Scientist: The target is a cupin 2 conserved barrel domain-containing protein from a Gammaproteobacteria bacterium: MGVTVEKVGFSSREEAILIAKSEGHFNRDGAMKSGDLEDIHWHKTGLHIYVLSGTFETLDVESARTLVAGRGDLIKIPRRTLHAACCPDPSTYLVGFESEDAARNFRPELPEDLYKNA

The starting minibinder is: SLMERVKRKAERYGPSPIRDYVQVLLLRYIVRRYGSRGVEPVLRMLAELSDEEVDELTREILREEGMPEEYEEYRKEFRLFFRILREVVRE

Modelled complex:
């Protein structure tokens, strides 16, 4: 199972917060600058990204597909899933974490650790 | 996608822990130079490489990863990946 993008159609940050809370998620705001690039990494917990503005490009490493998300789209990144991200334009979003503890411990993990710690 | 087709064809050669990591190393090399949108077009371009050029690319990737001494261990898997990639692209 890899990265997915759903066309949910929310139109505001407040609506995205309600959706995240309905799933029991802890939420946090995020942003990326034009041209920002996240190198390939993974996380110990999954996350949901509710794109509020701009364009968020996510590479799913397993399939080598790049999924494009814009305003109103929901990106789901499962735990232990190698991915990278790029925003060709400035982007804002809301992140939904499985719990407040997941958000507190959230960090990029190196690909090497996925293969060494399996 | 190209990668999914490559992985499917690679299954006939049995499992290899190095094989999945070769994919990660190659994609990291591409992403760092061309971003995520460059992955598929660059893979199609790299499918044109000769075996010797694949060996040279393998050395460069491993050097950048701080693993130049791993060349002999990884060489066969990189060659296998590119052989299958050529097949997939030409279909």
């Amino acid at each position: 199972m890899g990265v997915t993008v759903e066309k949910v159609g929310f139109s505001s940050r407040e609506e995205a917060i309600l959706i995240a809370k309905s799933e029991g998620h802890f939420n946090r705001d995020g942003a990326m600058k034009s041209g920002d690039l996240e190198d390939i990494h993974w996380h110990k917990t999954g996350l949901h990204i509710y794109v509020l503005s701009g364009t968020f490009e996510t590479l799913d490493v397993e399939s080598a597909r790049t999924l494009v998300a814009g305003r109103g789209d929901l990106i789901k990144i499962p735990r232990r899933t190698l991915h990278a991200a790029c925003c060709p334009d400035p982007s804002t979003y809301l992140v939904g974490f499985e719990s407040e503890d997941a958000a507190r411990n959230f960090r990029p993990e190196l690909p090497e650790d996925l293969y060494k710690n399996a | 996608s190209l990668m999914e087709r490559v992985k499917r064809k690679a299954e006939r050669y049995g499992p290899s822990p190095i094989r999945d990591y070769v994919q990660v190393l190659l994609l990291r090399y591409i992403v760092r130079r061309y971003g995520s949108r460059g992955v598929e077009p660059v893979l199609r371009m790299l499918a044109e490489l000769s075996d010797e050029e694949v060996d040279e690319l393998t050395r460069e990737i491993l050097r950048e990863e701080g693993m130049p001494e791993e060349y002999e261990e990884y060489r066969k898997e990189f060659r296998l990946f590119f052989r299958i990639l050529r097949e997939v692209v030409r279909e």

Where do they meet?

Colleague: Binder helix 2 lies across target Leu37, Asp39, Val61, Pro111, Glu112 and Tyr115. Helix 1 meets the target loop at Glu62 and Ser63, and helix 3 reaches target Glu57, Leu59 and Thr66. All structures and binding changes here are predictions, not measurements. Each trial mutates the best binder so far, the incumbent.

Scientist: Arg32 in helix 2 forms a salt bridge with target Asp39, and Glu65 in helix 4 sits near the like-charged target Glu112. Where does Arg32→Asn/Glu65→Ser stand against the incumbent?

Colleague: Behind it in predicted binding. Asn32 only grazes Asp39, and Ser65 makes no lasting contact. Losing the bridge may outweigh any relief from repulsion, though neither mutation is isolated.

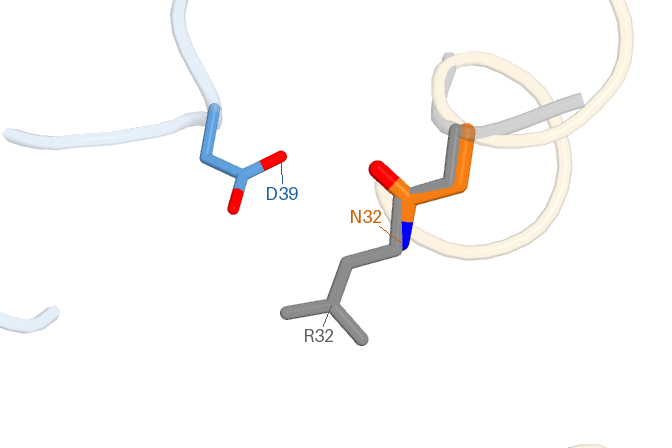
Arg32→Asn beside target Asp39, with the old side chain gray, the new one orange and target residues blue. Dashes in these pictures mark polar contacts in a single prediction; the description keeps to bonds found in a majority of the models.

Scientist: Val24 in helix 2 rests on target Pro111 and Tyr115. Should Val24→Ser be avoided?

Colleague: Yes, predicted binding drops sharply, and no reliable pose emerges. A small polar side chain probably suits these rings poorly.

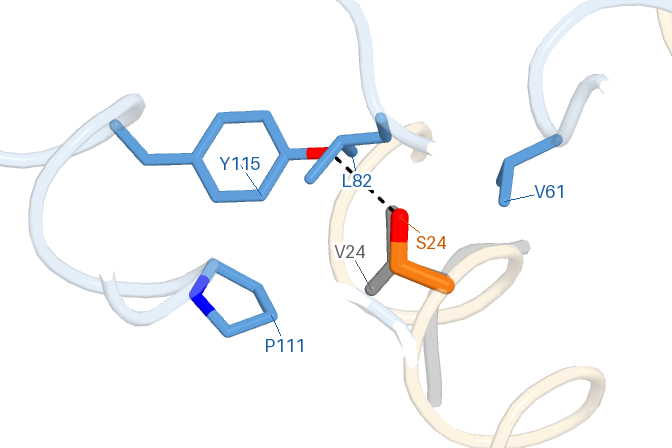
Val24→Ser with target Val61, Leu82, Pro111 and Tyr115.

Scientist: Met3 in helix 1 touches target Ser63 and Ala64, while Gln23 in helix 2 hydrogen-bonds to the target backbone at Val61 and Glu62. Does Met3→Leu/Gln23→Arg strengthen or weaken the complex?

Colleague: It greatly weakens the modelled complex. The binder's placement becomes uncertain, and either mutation could be responsible.

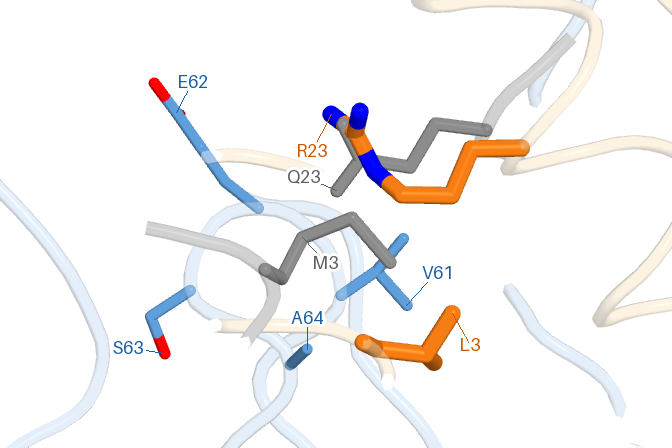
Met3→Leu/Gln23→Arg along target residues Val61 to Ala64.

Scientist: In helix 3, Ser36 makes a backbone hydrogen bond to target Thr66, and Arg37 pairs with target Glu57. Is Ser36→Asp/Arg37→Gln predicted to bind more tightly?

Colleague: No, far more weakly, with no dependable pose. Adding an acid and removing a positive charge near Glu57 could both hurt.

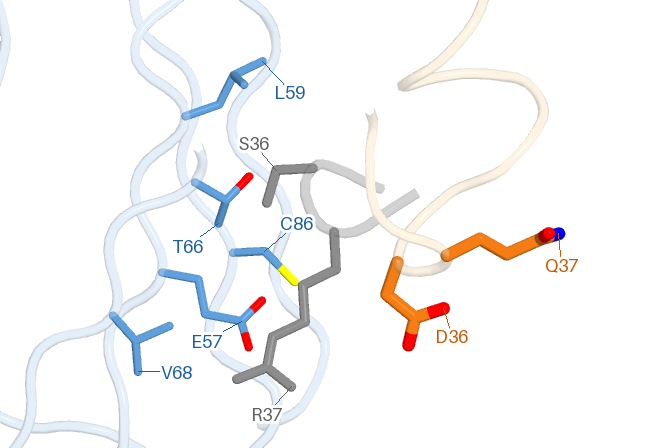
Ser36→Asp/Arg37→Gln, overlaid on the earlier pose, near target Glu57, Leu59 and Thr66.

Scientist: Val42 in helix 3 has no steady target contact. Can I order Val42→Leu without worrying about losing binding?

Colleague: Binding is predicted to improve, so this becomes the incumbent. Leu42 makes no steady contact either. Binder Lys7 gains a salt bridge to target Glu62, while contacts with target Ser63 thin out. Leucine may stabilize the helix, but the contacts give no clear explanation.

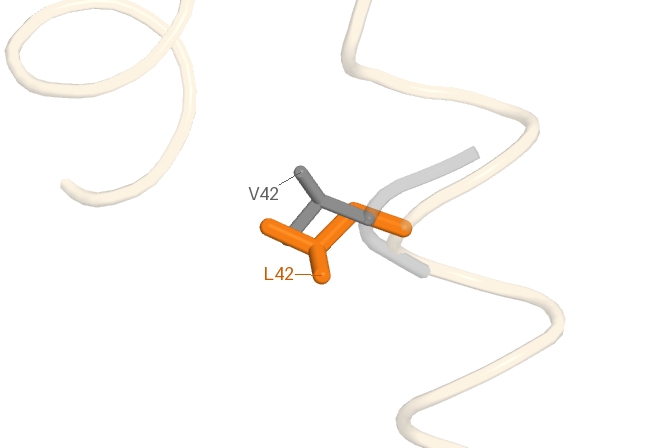
Val42→Leu, with no target residue close enough to draw.

Scientist: In helix 1, Met3 touches target Ser63 and Ala64, and Lys7 makes that bridge plus a hydrogen bond to Glu62's backbone. Would Met3→Phe/Lys7→Arg make the binder worse or better?

Colleague: Much worse, by prediction. Phe3 touches only Ala64, and Arg7 keeps the hydrogen bond without the bridge. The bulkier pair may fit this loop poorly.

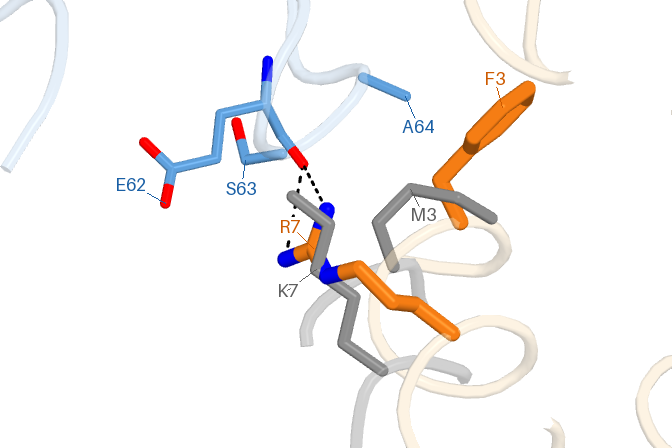
Met3→Phe/Lys7→Arg with target Glu62, Ser63 and Ala64.

Scientist: Gln23 bonds to the target backbone at Val61 and Glu62. Where does Gln23→His stand?

Colleague: About level in predicted binding, so the incumbent stays. His23 leans on Val61 without those hydrogen bonds, suggesting they are dispensable.

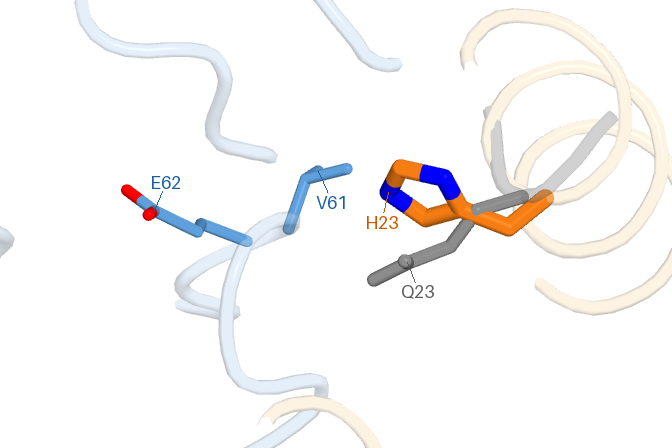
Gln23→His beside target Val61 and Glu62.

Scientist: Val31 in helix 2 touches target Leu37. Should I avoid combining a change there with the histidine, as Gln23→His/Val31→Trp?

Colleague: No, it boosts predicted binding, and both mutations carry forward. His23 bonds to target Val61's backbone. Trp31 spreads over target Leu37, Leu59, Ala84, Ala85 and Cys86, and hydrogen-bonds to target Glu38's backbone. Since histidine alone is neutral, the gain likely comes from tryptophan filling a largely nonpolar pocket.

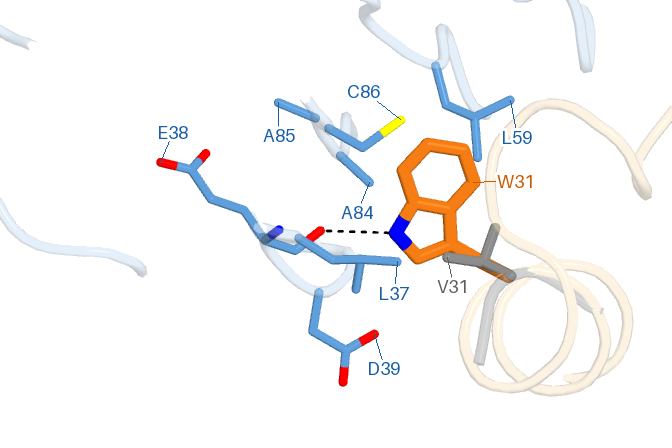
Val31→Trp among target Leu37, Glu38, Leu59, Ala84, Ala85 and Cys86.

Scientist: Leu27 in helix 2 sits against target Val61 and Ala64. Does Leu27→Phe strengthen or weaken the complex?

Colleague: Neither, in the prediction, so leucine stays. Phe27 touches the same residues, and this patch apparently accepts either hydrophobic side chain.

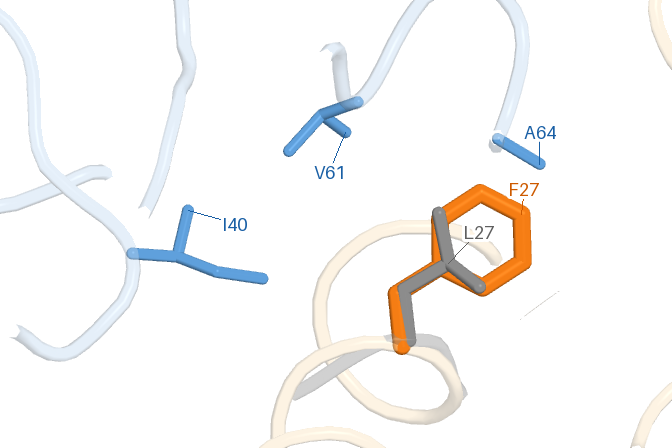
Leu27→Phe with target Ile40, Val61 and Ala64.

Scientist: Asp20 in helix 2 just brushes target Tyr115. Is Asp20→Val expected to bind more tightly?

Colleague: No, predicted binding is weaker. Val20 packs against Tyr115 and contacts appear elsewhere, so the contacts don't explain the loss.

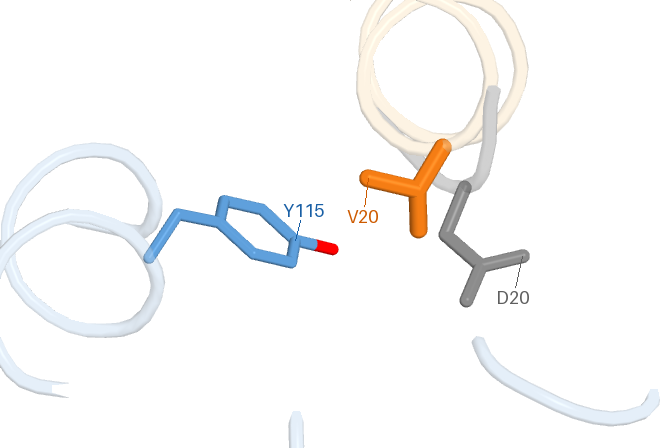
Asp20→Val beside target Tyr115.

Scientist: Trp31 occupies the pocket around target Leu37, Leu59 and Ala84. Can I order Trp31→Arg without losing binding?

Colleague: No, a large drop is predicted. Arg31 touches Leu37 and Ala84 and bonds to the target backbone at Glu38 and Ala85, but loses target Leu59 and Cys86. Binder Arg28 and Arg32 also stop packing against target Asp39. Hydrogen bonds seem a poor substitute for the ring's nonpolar surface.

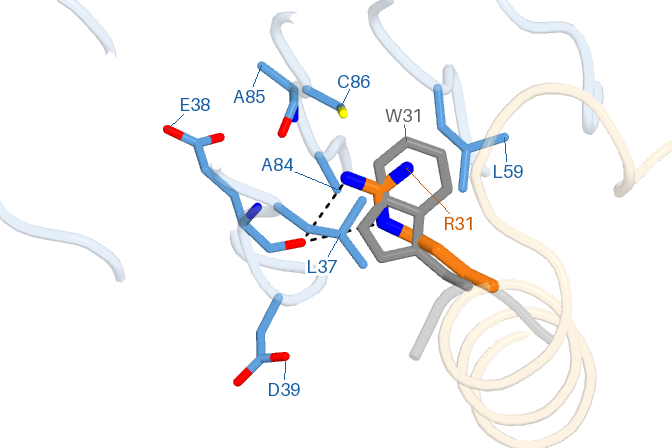
Trp31→Arg among target Leu37, Glu38, Leu59, Ala84 and Ala85.

Scientist: In that same pocket, would Trp31→Lys be worse or better?

Colleague: Worse, as modelled. Lys31 forms a salt bridge with target Asp36, keeps the Glu38 bond and touches target Ile40 and Ala84, but leaves both leucines. Again, charge apparently cannot replace hydrophobic packing.

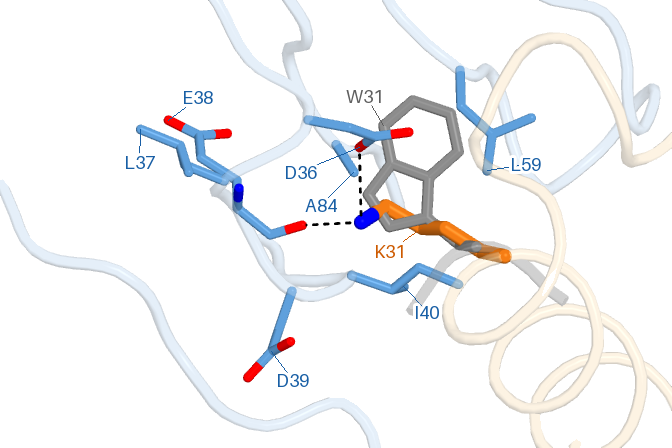
Trp31→Lys with target Asp36, Leu37, Glu38, Ile40 and Ala84.

Scientist: Lys7 bonds to target Glu62's backbone, and Tyr21 in helix 2 lies against target Tyr115. Where does Lys7→Arg/Tyr21→His stand?

Colleague: Far behind in predicted binding. Arg7 keeps its bond, and His21 touches Tyr115 and hydrogen-bonds to target Glu112, though several contacts elsewhere disappear. Arg7 now features in two large losses, but never alone, so the cause is unresolved.

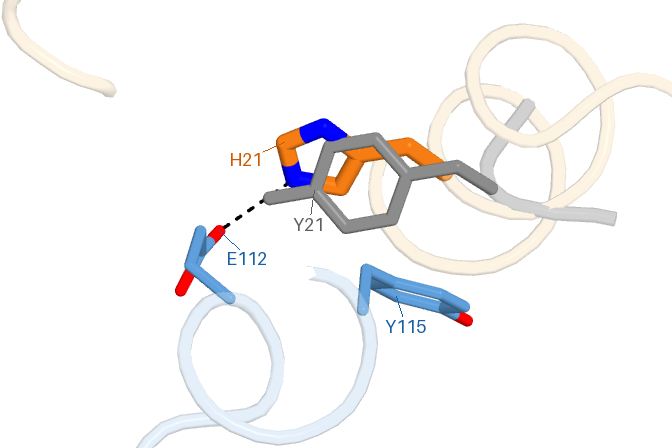
Tyr21→His with target Glu112 and Tyr115.

Scientist: Arg32 still pairs with target Asp39. Should Arg32→Tyr be avoided?

Colleague: Yes, predicted binding falls steeply. Tyr32 finds no stable contact. With this mutation standing alone, the case for a salt bridge here is stronger than asparagine made it.

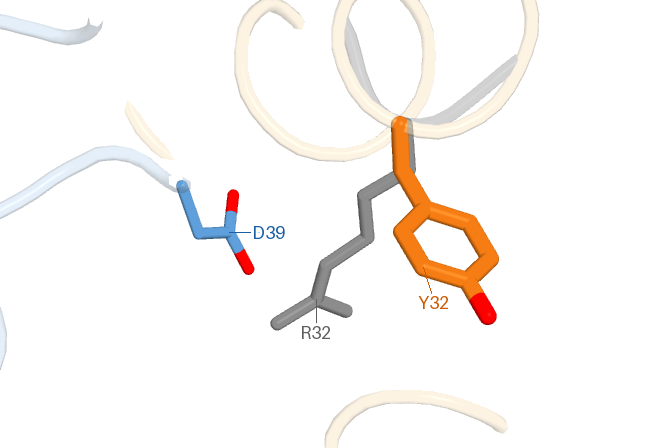
Arg32→Tyr beside target Asp39.

Scientist: Val24 now rests on target Leu82 and Tyr115. Does Val24→Ala strengthen or weaken the complex?

Colleague: It weakens the computed complex. Ala24 scarcely reaches those residues or target Ile40 and Val61. Like serine, it is probably too small to fill the space.

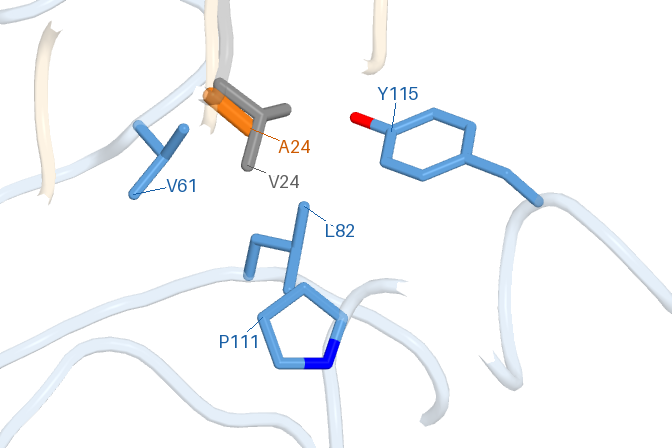
Val24→Ala with target Val61, Leu82, Pro111 and Tyr115.

Scientist: His23 hydrogen-bonds to target Val61's backbone. Is His23→Ala predicted to bind more tightly?

Colleague: No, it is essentially unchanged, and histidine stays. Ala23 makes no regular contact, while binder Glu4 gains a salt bridge to target Arg65. Position 23 seems to contribute little.

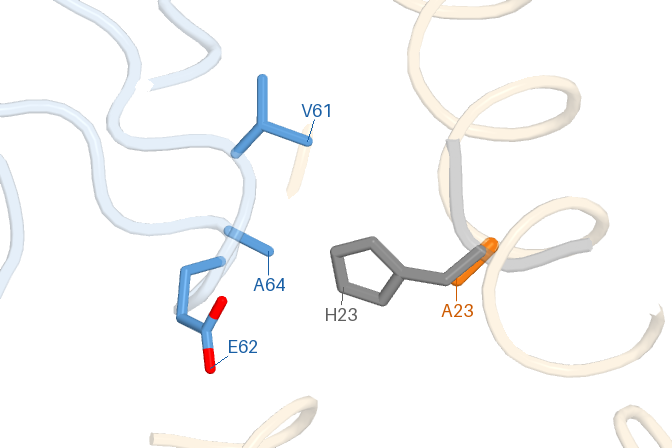
His23→Ala near target Val61, Glu62 and Ala64.

Scientist: Tyr21 lies against target Tyr115. Can I order Tyr21→Glu without losing binding?

Colleague: No, binding is expected to drop. Glu21 still touches Tyr115, but probably packs less well than a ring and brings negative charge near target Glu112.

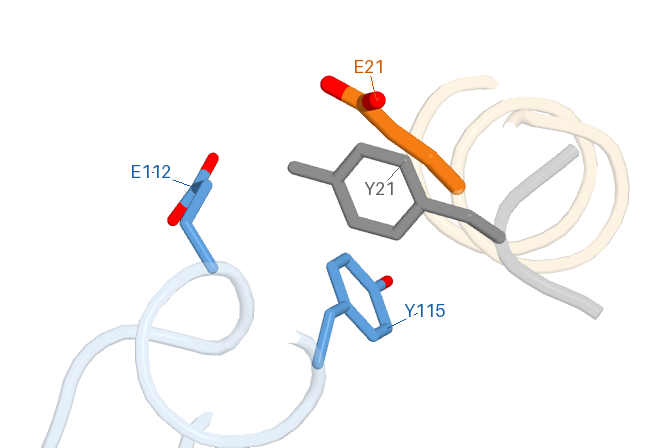
Tyr21→Glu with target Glu112 and Tyr115.

Scientist: Glu70, in a binder loop, has no sustained target contact. Would Glu70→Lys be worse or better?

Colleague: Better, by prediction, and it is kept. Lys70 only skims target Ala118, but binder Pro17 now meets target Asn117, and binder Ile18 and Tyr21 meet Ala118. Reversing the charge may let the target's C-terminal tail settle against helix 2.

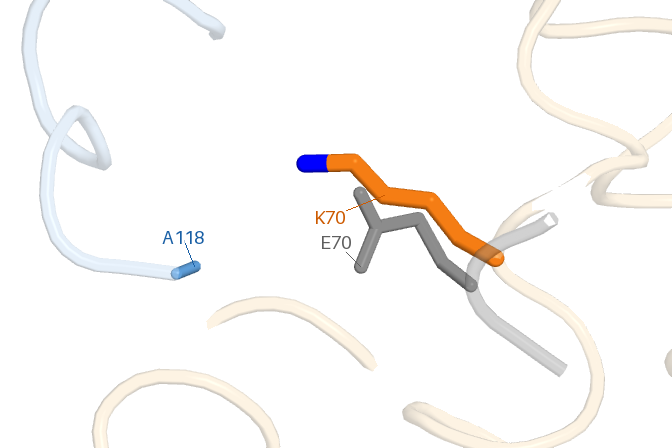
Glu70→Lys near target Ala118.

Scientist: Which design is best overall?

Colleague: The one carrying Gln23→His/Val31→Trp/Val42→Leu/Glu70→Lys. It has a confidently modelled interface and is predicted to bind far better than the start: SLMERVKRKAERYGPSPIRDYVHVLLLRYIWRRYGSRGVEPLLRMLAELSDEEVDELTREILREEGMPEKYEEYRKEFRLFFRILREVVRE

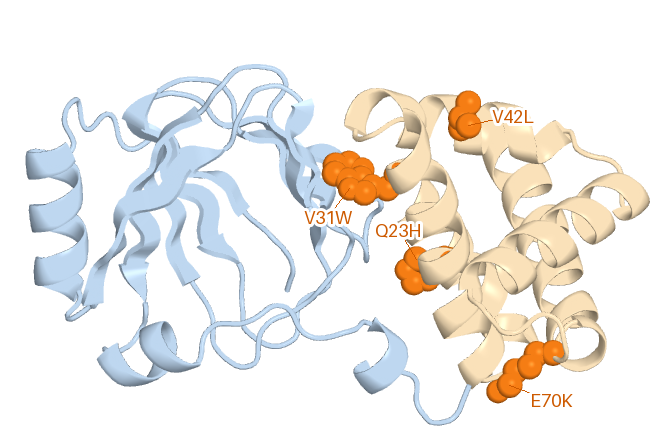
The final complex, with the target pale blue, the binder pale orange and side chains that differ from the start as orange spheres.

Scientist: What does this target want from a binder?

Colleague: The predictions favor an interface carried by helix 2. It needs tryptophan at 31 for the pocket around target Leu37 and Leu59, valine at 24 against target Leu82 and Tyr115, tyrosine at 21 beside Tyr115, and arginine at 32 for target Asp39. Position 27 takes leucine or phenylalanine, and 23 tolerates glutamine, histidine or alanine. Leu42 and Lys70 help, probably indirectly.

They disfavor shrinking Val24, putting a positive charge at 31, losing Arg32's salt bridge, and placing glutamate at 21 or valine at 20. Binder Met3, Lys7, Ser36 and Arg37 are safest retained, although the evidence for each comes only from paired mutations.